# Minibinder mutations against an AIG2-like domain from Balneolaceae

Target sequence: MNDRYIVVYGLLKSMYDNEAAVFVRKHCRLVGEATFPGYLYDLENYPGVIYDEDSPFTVFGELFQITGDRVALTSFLDEFENVGPRFEHPNEYRKEVIPVTVGDKIYEASCYLYNRNPDGLKLIESGRYENIHGTRK

Starting binder, 93 residues: RIVEISLGRFSVEVDEDEVEIFYDGREIEVERSEFKGRKMASVRITDEDGSELYFFLSRERLSADNIFRVSAFLLIIDDDDVEESTVSFIVRF

A model of the two together, with the target as the first chain:
């Protein structure tokens, strides 16, 4: 059950039309807007997130339920996010399961969390990534 | 100057400026985009036996000296089976 959800907070959100975002919507059903405590950083052309249950900031994302083949989805997304041993170490993102809230329910969802030192990065205090650099229509 | 790549029934001719993707030897139209600083070209094909094939090629410039990381990824989905293939290398154009 806990590996049946992904939460996205950046370029994979439903507002974007890049190939990975489209692949997510083809193989998943959007459940709703998700929130979790953490820090959303602006990496200029895309975002990164750190999960921290003690953060005073709320990150806003989208929860998707996997309806297609889970292995196909995760293989595709890992390739797009450059996650794995053949990519530069440390990988820029790491995949972890985190608790997120949609409405009054809590879900365990896989998330691509920022995996490098965030020092010097610009914090997006609103917790919402809406940058047009991500090929938004 | 042009680098050629083959992966499954796909082949690619690529240089610093252009990418052409072929399926069974015929050039096909591809979606072009940019994802996290990488130039992407992708296509989805439903094969005659009903398999779905997802192919994408990315180019990432690593230096001002025309050094790029080139990666190709092929995902084949057929009902109960998922197959993936990759090739990745660094090249100077």
């Amino acid at each position: 059950m806990n590996d049946r959800y992904i939460v996205v907070y950046g370029l994979l959100k439903s507002m974007y039309d890049n190939e990975a975002a489209v692949f997510v919507r083809k193989h998943c059903r959007l459940v709703g807007e998700a929130t979790f405590p953490g820090y959303l950083y602006d990496l200029e052309n895309y975002p990164g997130v750190i999960y921290d249950e003690d953060s005073p900031f709320t990150v806003f994302g989208e929860l998707f339920q996997i309806t297609g083949d889970r292995v196909a989805l995760t293989s595709f997304l890992d390739e797009f996010e450059n996650v794995g041993p053949r990519f530069e170490h440390p990988n820029e993102y790491r995949k972890e399961v985190i608790p997120v809230t949609v409405g009054d329910k809590i879900y365990e969802a896989s998330c691509y969390l920022y995996n490098r030192n965030p020092d010097g990065l610009k914090l997006i205090e609103s917790g919402r990534y809406e940058n047009i650099h991500g090929t938004r229509k | 100057r042009i680098v050629e790549i083959s992966l499954g029934r796909f082949s690619v001719e690529v240089d610093e400026d252009e990418v052409e993707i072929f399926y069974d030897g015929r050039e096909i139209e591809v979606e072009r985009s940019e994802f996290k600083g990488r130039k992407m070209a992708s296509v989805r094909i439903t094969d005659e036996d009903g398999s779905e094939l997802y192919f994408f090629l990315s180019r990432e410039r690593l230096s001002a000296d025309n050094i790029f990381r080139v990666s190709a990824f092929l995902l084949i989905i057929d009902d109960d089976d998922v197959e993936e293939s990759t090739v990745s290398f660094i090249v100077r154009f």

The target was a gamma-glutamylcyclotransferase AIG2-like domain-containing protein from Balneolaceae, possibly represented here by a single domain. The site combined hydrophobic residues (Leu11, Leu12, Phe23, Phe76, Phe80) with charged and polar ones (Glu19, Lys26, Glu79, Glu81, Asn82, Arg86), nearly all on helices and loops. The binder met them mainly with side chains from its strands 4 to 8.

All structures and effects described here came from computation, not from experiment. Each round mutated the reference, meaning the best design up to that point, and was compared with it.

## 1. Glu31 to Gln, Arg38 to Tyr, Phe56 to Trp, Ser88 to Asn

Together, Glu31 to Gln, Arg38 to Tyr, Phe56 to Trp and Ser88 to Asn were predicted to be severely damaging. In the starting binder, Arg38 hydrogen-bonded to the target's Asn82 and Phe80 backbone, and Phe56 lay against the target's Phe76, Glu79 and Phe80. The other mutated residues were peripheral. Losing the arginine's bonds or crowding in a tryptophan could have hurt, but the variant had no reliable binding pose and no single mutation could be blamed.

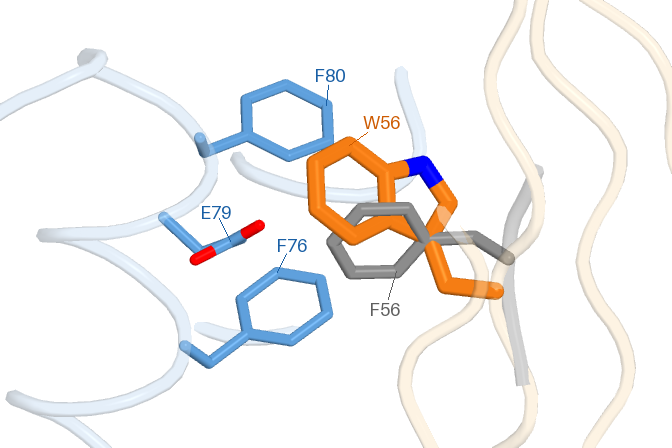
Binder Phe56 to Trp beside target Phe76, Glu79 and Phe80, with the old side chain in gray, the new one in orange and target residues in blue. These views use one predicted model apiece and draw its polar contacts as dashes; the discussion ignores those that don't recur across predictions.

## 2. Phe73 to Leu

Phe73 to Leu gave what was expected to be a weaker binder. The ring, on strand 7, had rested on the target's Phe76 and Glu79. Leucine offers less surface, which may have mattered in these surroundings, although the complex was too uncertain to show new contacts.

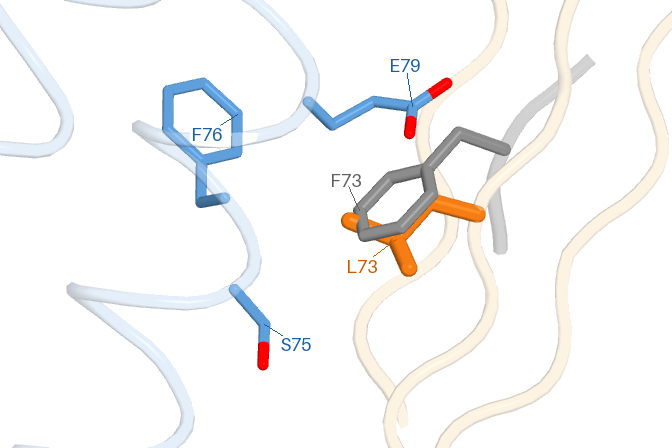
Binder Phe73 to Leu near target Ser75, Phe76 and Glu79.

## 3. Lys36 to Arg, Ile67 to Val, Asp81 to Glu, Ser85 to Ala

The combination of Lys36 to Arg, Ile67 to Val, Asp81 to Glu and Ser85 to Ala was predicted to be damaging. Of these binder residues, only Lys36 had steadily engaged the target. It reached from a loop to pack against Leu11, Tyr46 and Tyr93, form a salt bridge with Glu81 and hydrogen-bond to Tyr93. Arginine's broader tip might fit that niche poorly, but it was not tested alone and no dependable pose emerged.

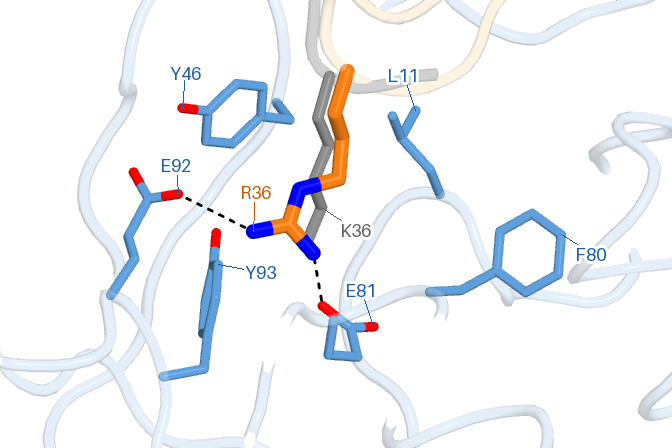
Binder Lys36 to Arg among target Leu11, Tyr46, Phe80, Glu81, Glu92 and Tyr93.

## 4. Phe73 to Met

With Phe73 to Met, the design was expected to be a much weaker binder. It could not be placed confidently on the target. As with leucine, the starting interface seemed to miss the ring against the target's Phe76 and Glu79, and methionine's flexibility may have added to the cost.

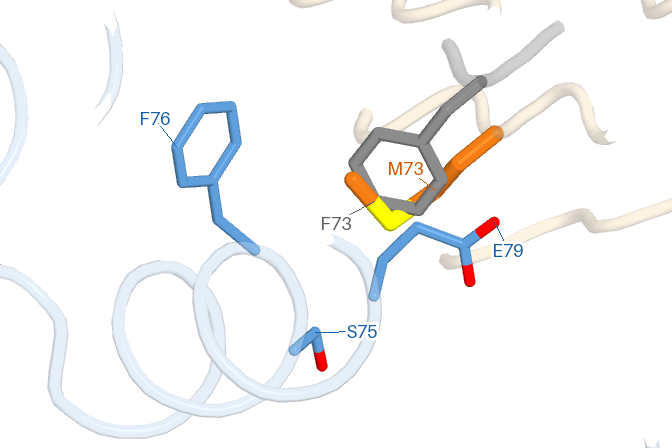
Binder Phe73 to Met next to target Ser75, Phe76 and Glu79.

## 5. Ser88 to Thr

Ser88 to Thr was predicted to be advantageous and became the reference. The serine, on strand 8, had only grazed the target's Arg86, whereas threonine hydrogen-bonded to it. Threonine's branched side chain suits strands and may have held the hydroxyl in a better position. Elsewhere, binder Arg38 gained packing against target Asn82.

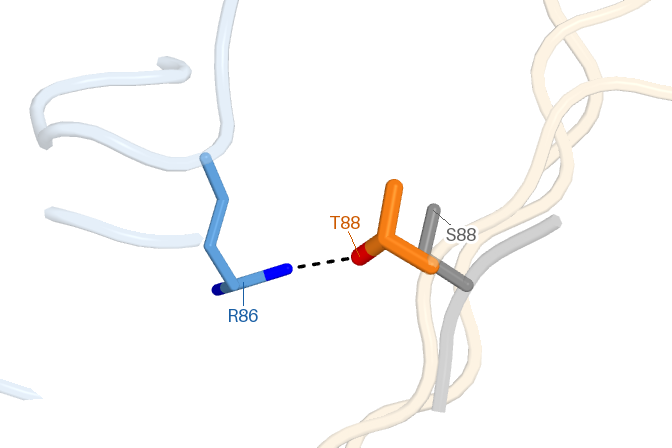
Binder Ser88 to Thr with target Arg86.

## 6. Met40 to Val, Arg44 to His, Phe56 to Met, Phe73 to Leu

The variant carrying Met40 to Val, Arg44 to His, Phe56 to Met and Phe73 to Leu was expected to be a stronger binder, and all four were carried forward. On strand 5, His44 replaced a like-charge encounter with target Lys26 by a hydrogen bond, while Val40 made less contact with target Phe80 than methionine had. On strand 6, Met56 reached the target's Phe76, Glu79 and Phe80, where the reference's ring had packed only on Phe80. Leu73 kept the target's Phe76 and Glu79 but lost Ser75. Binder Glu52 and Tyr54 gave up their bonds to target Lys26.

Charge relief and repacking were both plausible causes, and neither was isolated. Leu73 had been damaging alone, so its effect either depended on its neighbours or was outweighed here.

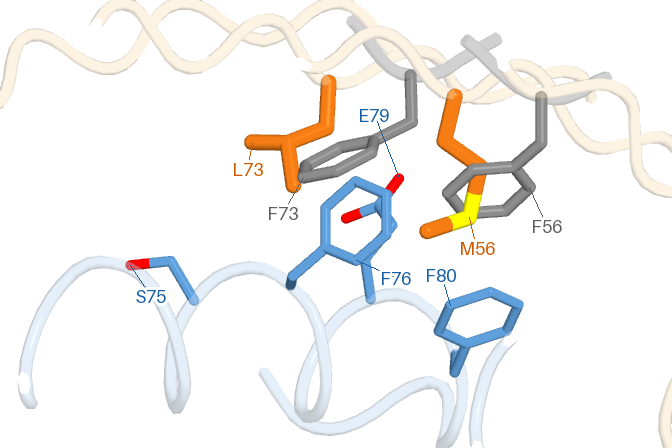
Binder Phe56 to Met and Phe73 to Leu facing target Ser75, Phe76, Glu79 and Phe80.

## 7. Phe35 to Leu

The prediction for Phe35 to Leu was that it would be damaging. From strand 4, the ring had spanned the target's Leu11, Leu12, Asn18, Ala20, Phe80 and Glu81. Leucine reached only Asn18 and Phe80, and the adjacent binder Lys36 lost its hold on target Tyr93. This largely hydrophobic pocket appeared to need a full aromatic ring.

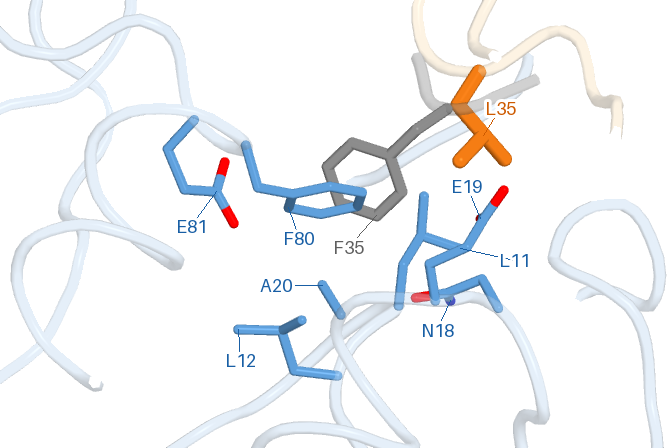
Binder Phe35 to Leu amid target Leu11, Leu12, Asn18, Glu19, Ala20, Phe80 and Glu81.

## 8. Val40 to Asn

Changing Val40 to Asn was expected to make a weaker binder. Valine had lightly brushed the target's Glu19 and Phe80, and asparagine packed on Phe80, so lost contact did not explain the result. A polar amide may have been costly to bury against that ring, and asparagine also suits strands less well than valine.

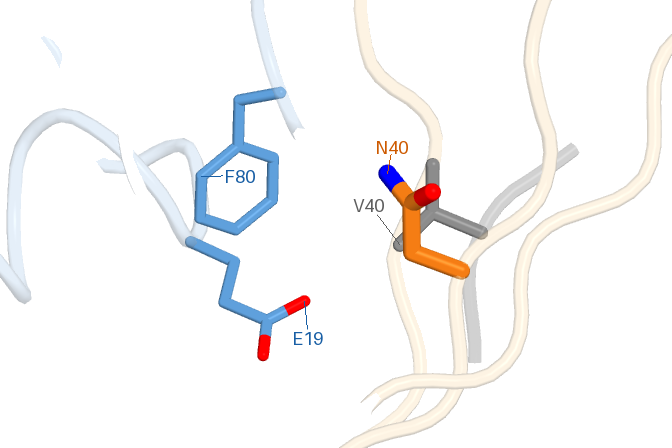
Binder Val40 to Asn near target Glu19 and Phe80.

## 9. Phe35 to Tyr, Arg38 to Glu, Glu60 to Lys, Leu73 to Ala

As a set, Phe35 to Tyr, Arg38 to Glu, Glu60 to Lys and Leu73 to Ala were predicted to be highly damaging. No trustworthy complex was obtained. The mutations added a hydroxyl to the pocket-filling ring, reversed the charges of binder residues that contacted target Asn82, and removed most of the side chain facing target Phe76. Glu38 also could not donate the arginine's hydrogen bond to the target's Phe80 backbone. These possible costs could not be separated.

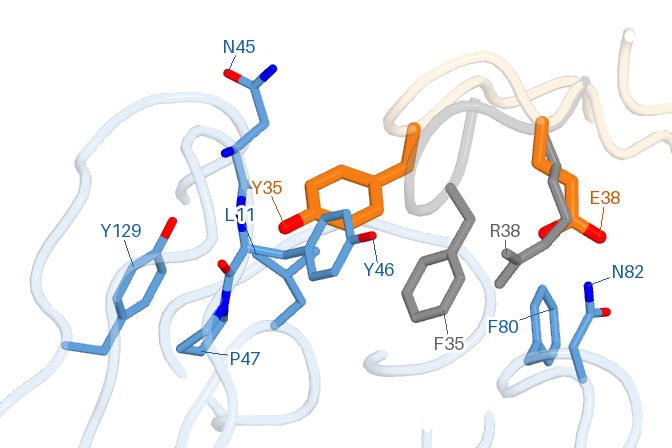
Binder Phe35 to Tyr and Arg38 to Glu, laid onto the earlier design's pose, with target Leu11, Asn45, Tyr46, Pro47, Phe80, Asn82 and Tyr129.

## 10. Leu75 to Phe

Leu75 to Phe produced what was expected to be a far weaker binder. The leucine, on strand 7, had fitted against Ala72, Ser75 and Phe76 of a target helix. A rigid ring may have been too bulky there, though the variant's pose was too uncertain to confirm a clash.

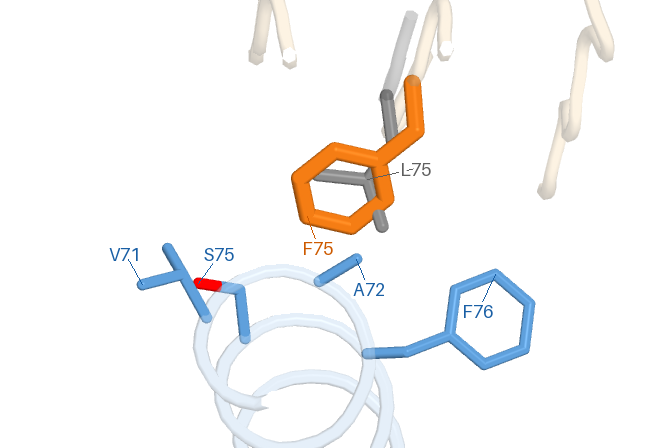
Binder Leu75 to Phe beside target Val71, Ala72, Ser75 and Phe76.

## 11. Ser58 to Lys

For Ser58 to Lys, the predicted effect was advantageous, and the variant became the reference. Serine had made no lasting contact from strand 6. Lysine stretched across to pack on the target's Glu79 and hydrogen-bond to its backbone and to Asn82. Its length and positive charge probably suited this acidic, polar edge. The gain came despite the loss of hydrogen bonds from binder Tyr54 to target His27 and from binder Ser71 to target Glu79.

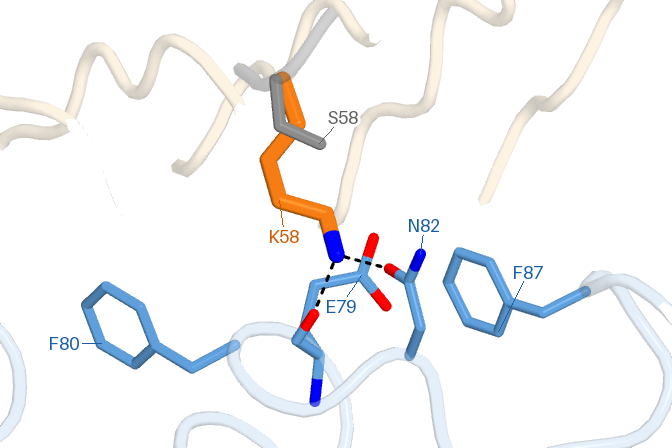
Binder Ser58 to Lys with target Glu79, Phe80, Asn82 and Phe87.

## 12. Arg38 to His

Arg38 to His was predicted to be damaging. On strand 5, arginine had hydrogen-bonded to the target's Phe80 backbone and packed on Asn82, whereas histidine only skimmed Asn82. The position seemed to require a long hydrogen-bond donor, consistent with the poor results of the sets containing tyrosine or glutamate there.

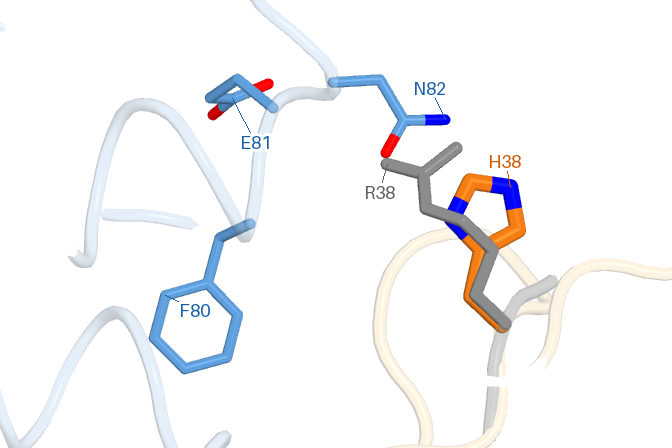
Binder Arg38 to His near target Phe80, Glu81 and Asn82.

## 13. Ile77 to Leu

Ile77 to Leu was predicted to be tolerated, with no clear change, and the reference kept isoleucine. On strand 7, leucine preserved packing on target Ala72 but lost target Asp69. The exact branching of the side chain apparently mattered little here.

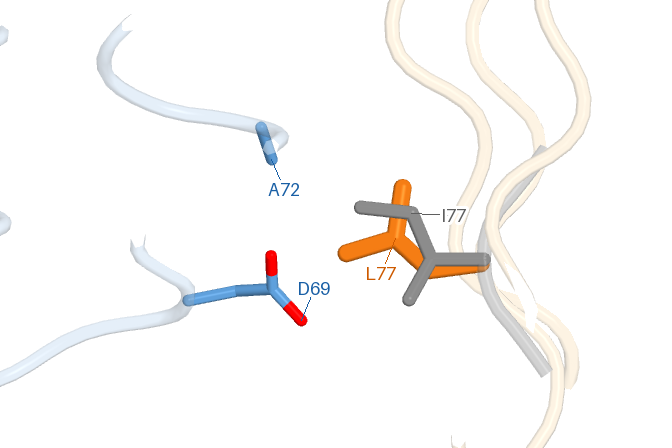
Binder Ile77 to Leu next to target Asp69 and Ala72.

## 14. Asp78 to Lys

A stronger binder was expected from Asp78 to Lys, which was adopted as the reference. Neither side chain touched the target consistently from this strand 7 position, so direct contacts did not account for the gain. Binder Lys58 did acquire packing on target Phe87. The charge reversal may have suited the acidic site from a distance, or acted within the binder.

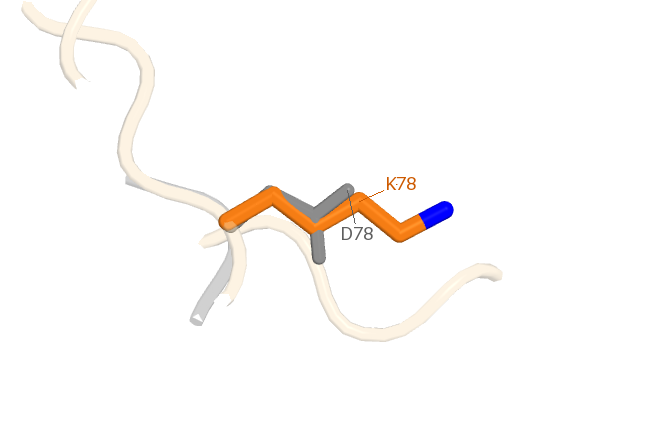
Binder Asp78 to Lys, with no target residue close enough to be drawn.

## 15. Ser71 to Asn

Replacing Ser71 with Asn was predicted to be damaging. The serine, on strand 7, had sat just within reach of the target's Glu79, Arg86 and Phe87. Asparagine packed on Phe87, but binder Lys58 lost that same partner and binder Glu60 lost its hydrogen bond to target Asn82. The larger side chain seemed to gain its contact at its neighbours' expense.

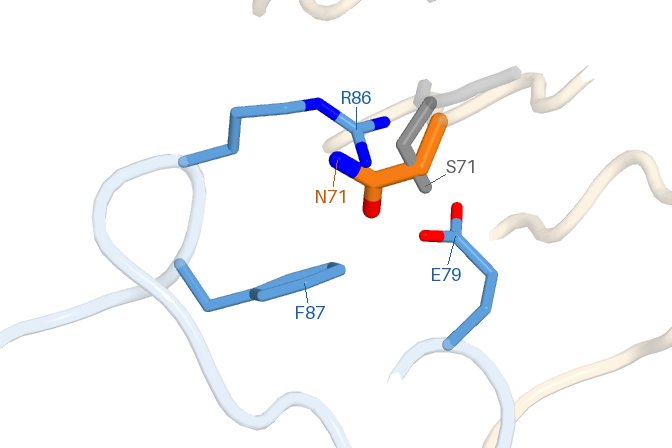
Binder Ser71 to Asn among target Glu79, Arg86 and Phe87.

## 16. Leu75 to Asp

After Leu75 to Asp, the design was expected to be a much weaker binder. Leucine had packed on target Ser75. Aspartate formed a salt bridge with target Arg86 but also came close to the like-charged target Glu79. Binder Lys58 lost its packing on target Glu79 and Phe87, and binder Glu60 its bond to target Asn82. Repulsion and disturbed packing probably outweighed the new interactions, which included a salt bridge from binder Arg69 to target Glu88.

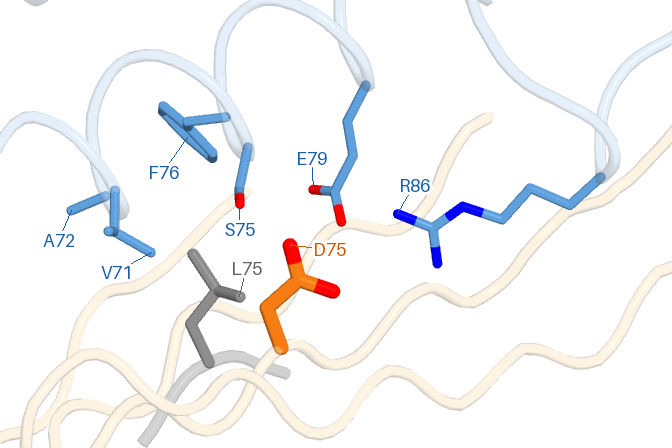
Binder Leu75 to Asp with target Val71, Ala72, Ser75, Phe76, Glu79 and Arg86.

## 17. Phe35 to Tyr

On its own, Phe35 to Tyr was predicted to be tolerated, about level with the reference, and was not retained. Tyrosine preserved all of the ring's packing and added a hydrogen bond to target Glu81, which perhaps only repaid the cost of taking the hydroxyl away from water. This suggested that the damage in round 9 had come from the other mutations.

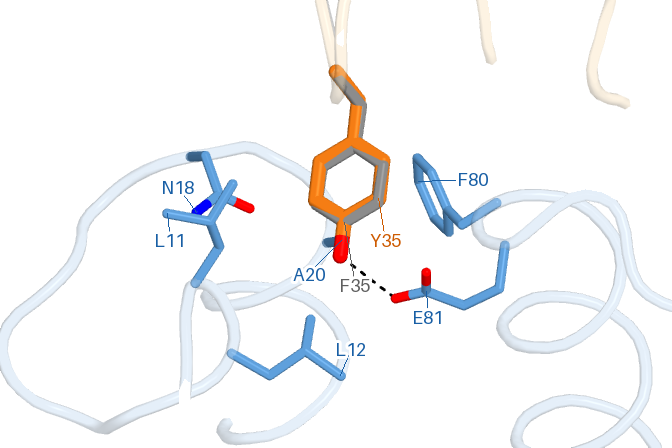
Binder Phe35 to Tyr amid target Leu11, Leu12, Asn18, Ala20, Phe80 and Glu81.

## 18. Val87 to Thr

Val87 to Thr was expected to leave binding essentially unchanged, and valine stayed. This strand 8 residue hydrogen-bonded to target Arg86 through its backbone both before and after, which probably made the swap between similarly shaped side chains unimportant.

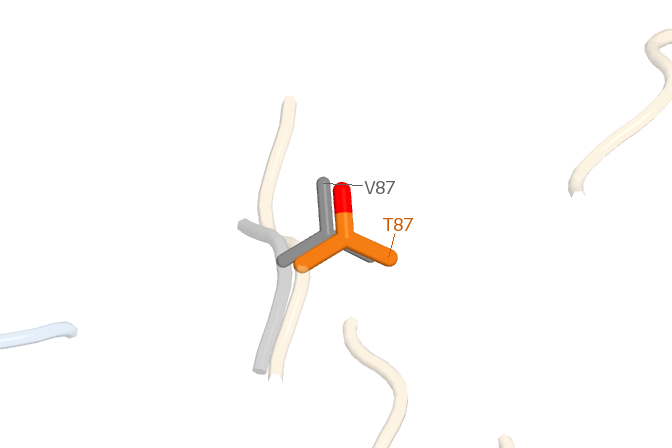
Binder Val87 to Thr, with no target residue near enough to be shown.

## 19. His44 to Asp

The effect of His44 to Asp was predicted to be damaging. Histidine now made only marginal contact with target Lys26, and aspartate formed a salt bridge with it. However, binder Lys58 lost target Phe87 and binder Ile77 lost target Asp69, although binder Arg32 and Leu75 gained contacts. The local change did not explain the outcome, though extra negative charge facing an acidic site may have contributed.

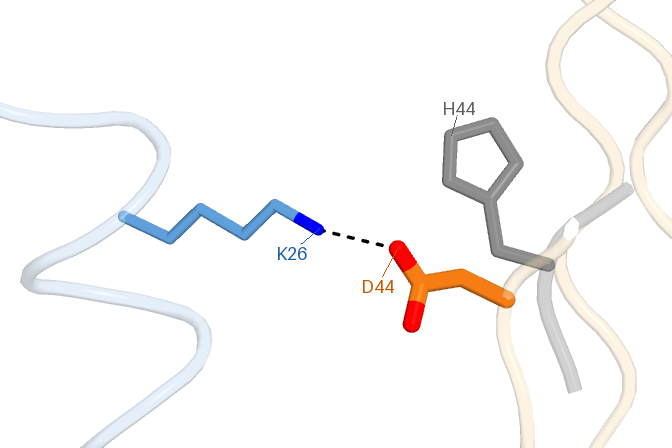
Binder His44 to Asp beside target Lys26.

## What the predictions favored

The best design came from round 14 and carried Met40 to Val, Arg44 to His, Phe56 to Met, Ser58 to Lys, Phe73 to Leu, Asp78 to Lys and Ser88 to Thr. It was expected to be a far stronger binder than the start, and its modelled interface was confident.

Final binder: RIVEISLGRFSVEVDEDEVEIFYDGREIEVERSEFKGRKVASVHITDEDGSELYFMLKRERLSADNIFRVSALLLIIKDDDVEESTVTFIVRF

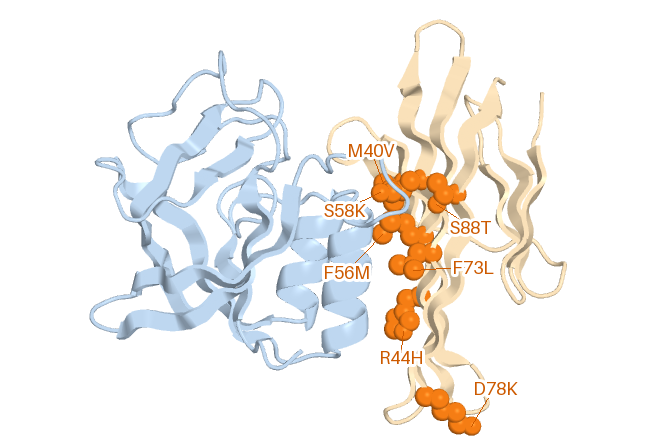
The final complex, with the target in pale blue, the binder in pale orange and side chains that differ from the start as orange spheres.

The predictions favored an aromatic ring, Phe or Tyr, at binder position 35 in the pocket around target Leu11, Leu12 and Phe80, with Lys36 beside it reaching target Glu81 and Tyr93. The target's Phe23, Phe76 and Phe80 were covered by binder Tyr54, Met56, Leu73 and Val40, the last three having been successful as part of a joint change. Binder position 75 did best with leucine, while 77 accepted leucine or isoleucine.

Around this core, the models preferred long, positive donors at binder positions 38 and 58, directed at the target's Glu79 and Phe80 backbone and Asn82. They also favored Thr88 for target Arg86, a small Ser71, and lysine over aspartate at 78.

The changes to avoid were shrinking binder positions 35 or 38, putting asparagine at 40 or 71, adding a ring at 75, placing aspartate at 44 or 75, and swapping the starting Phe73 alone for leucine or methionine. A new salt bridge or hydrogen bond did not by itself predict stronger binding, particularly when established contacts nearby were lost.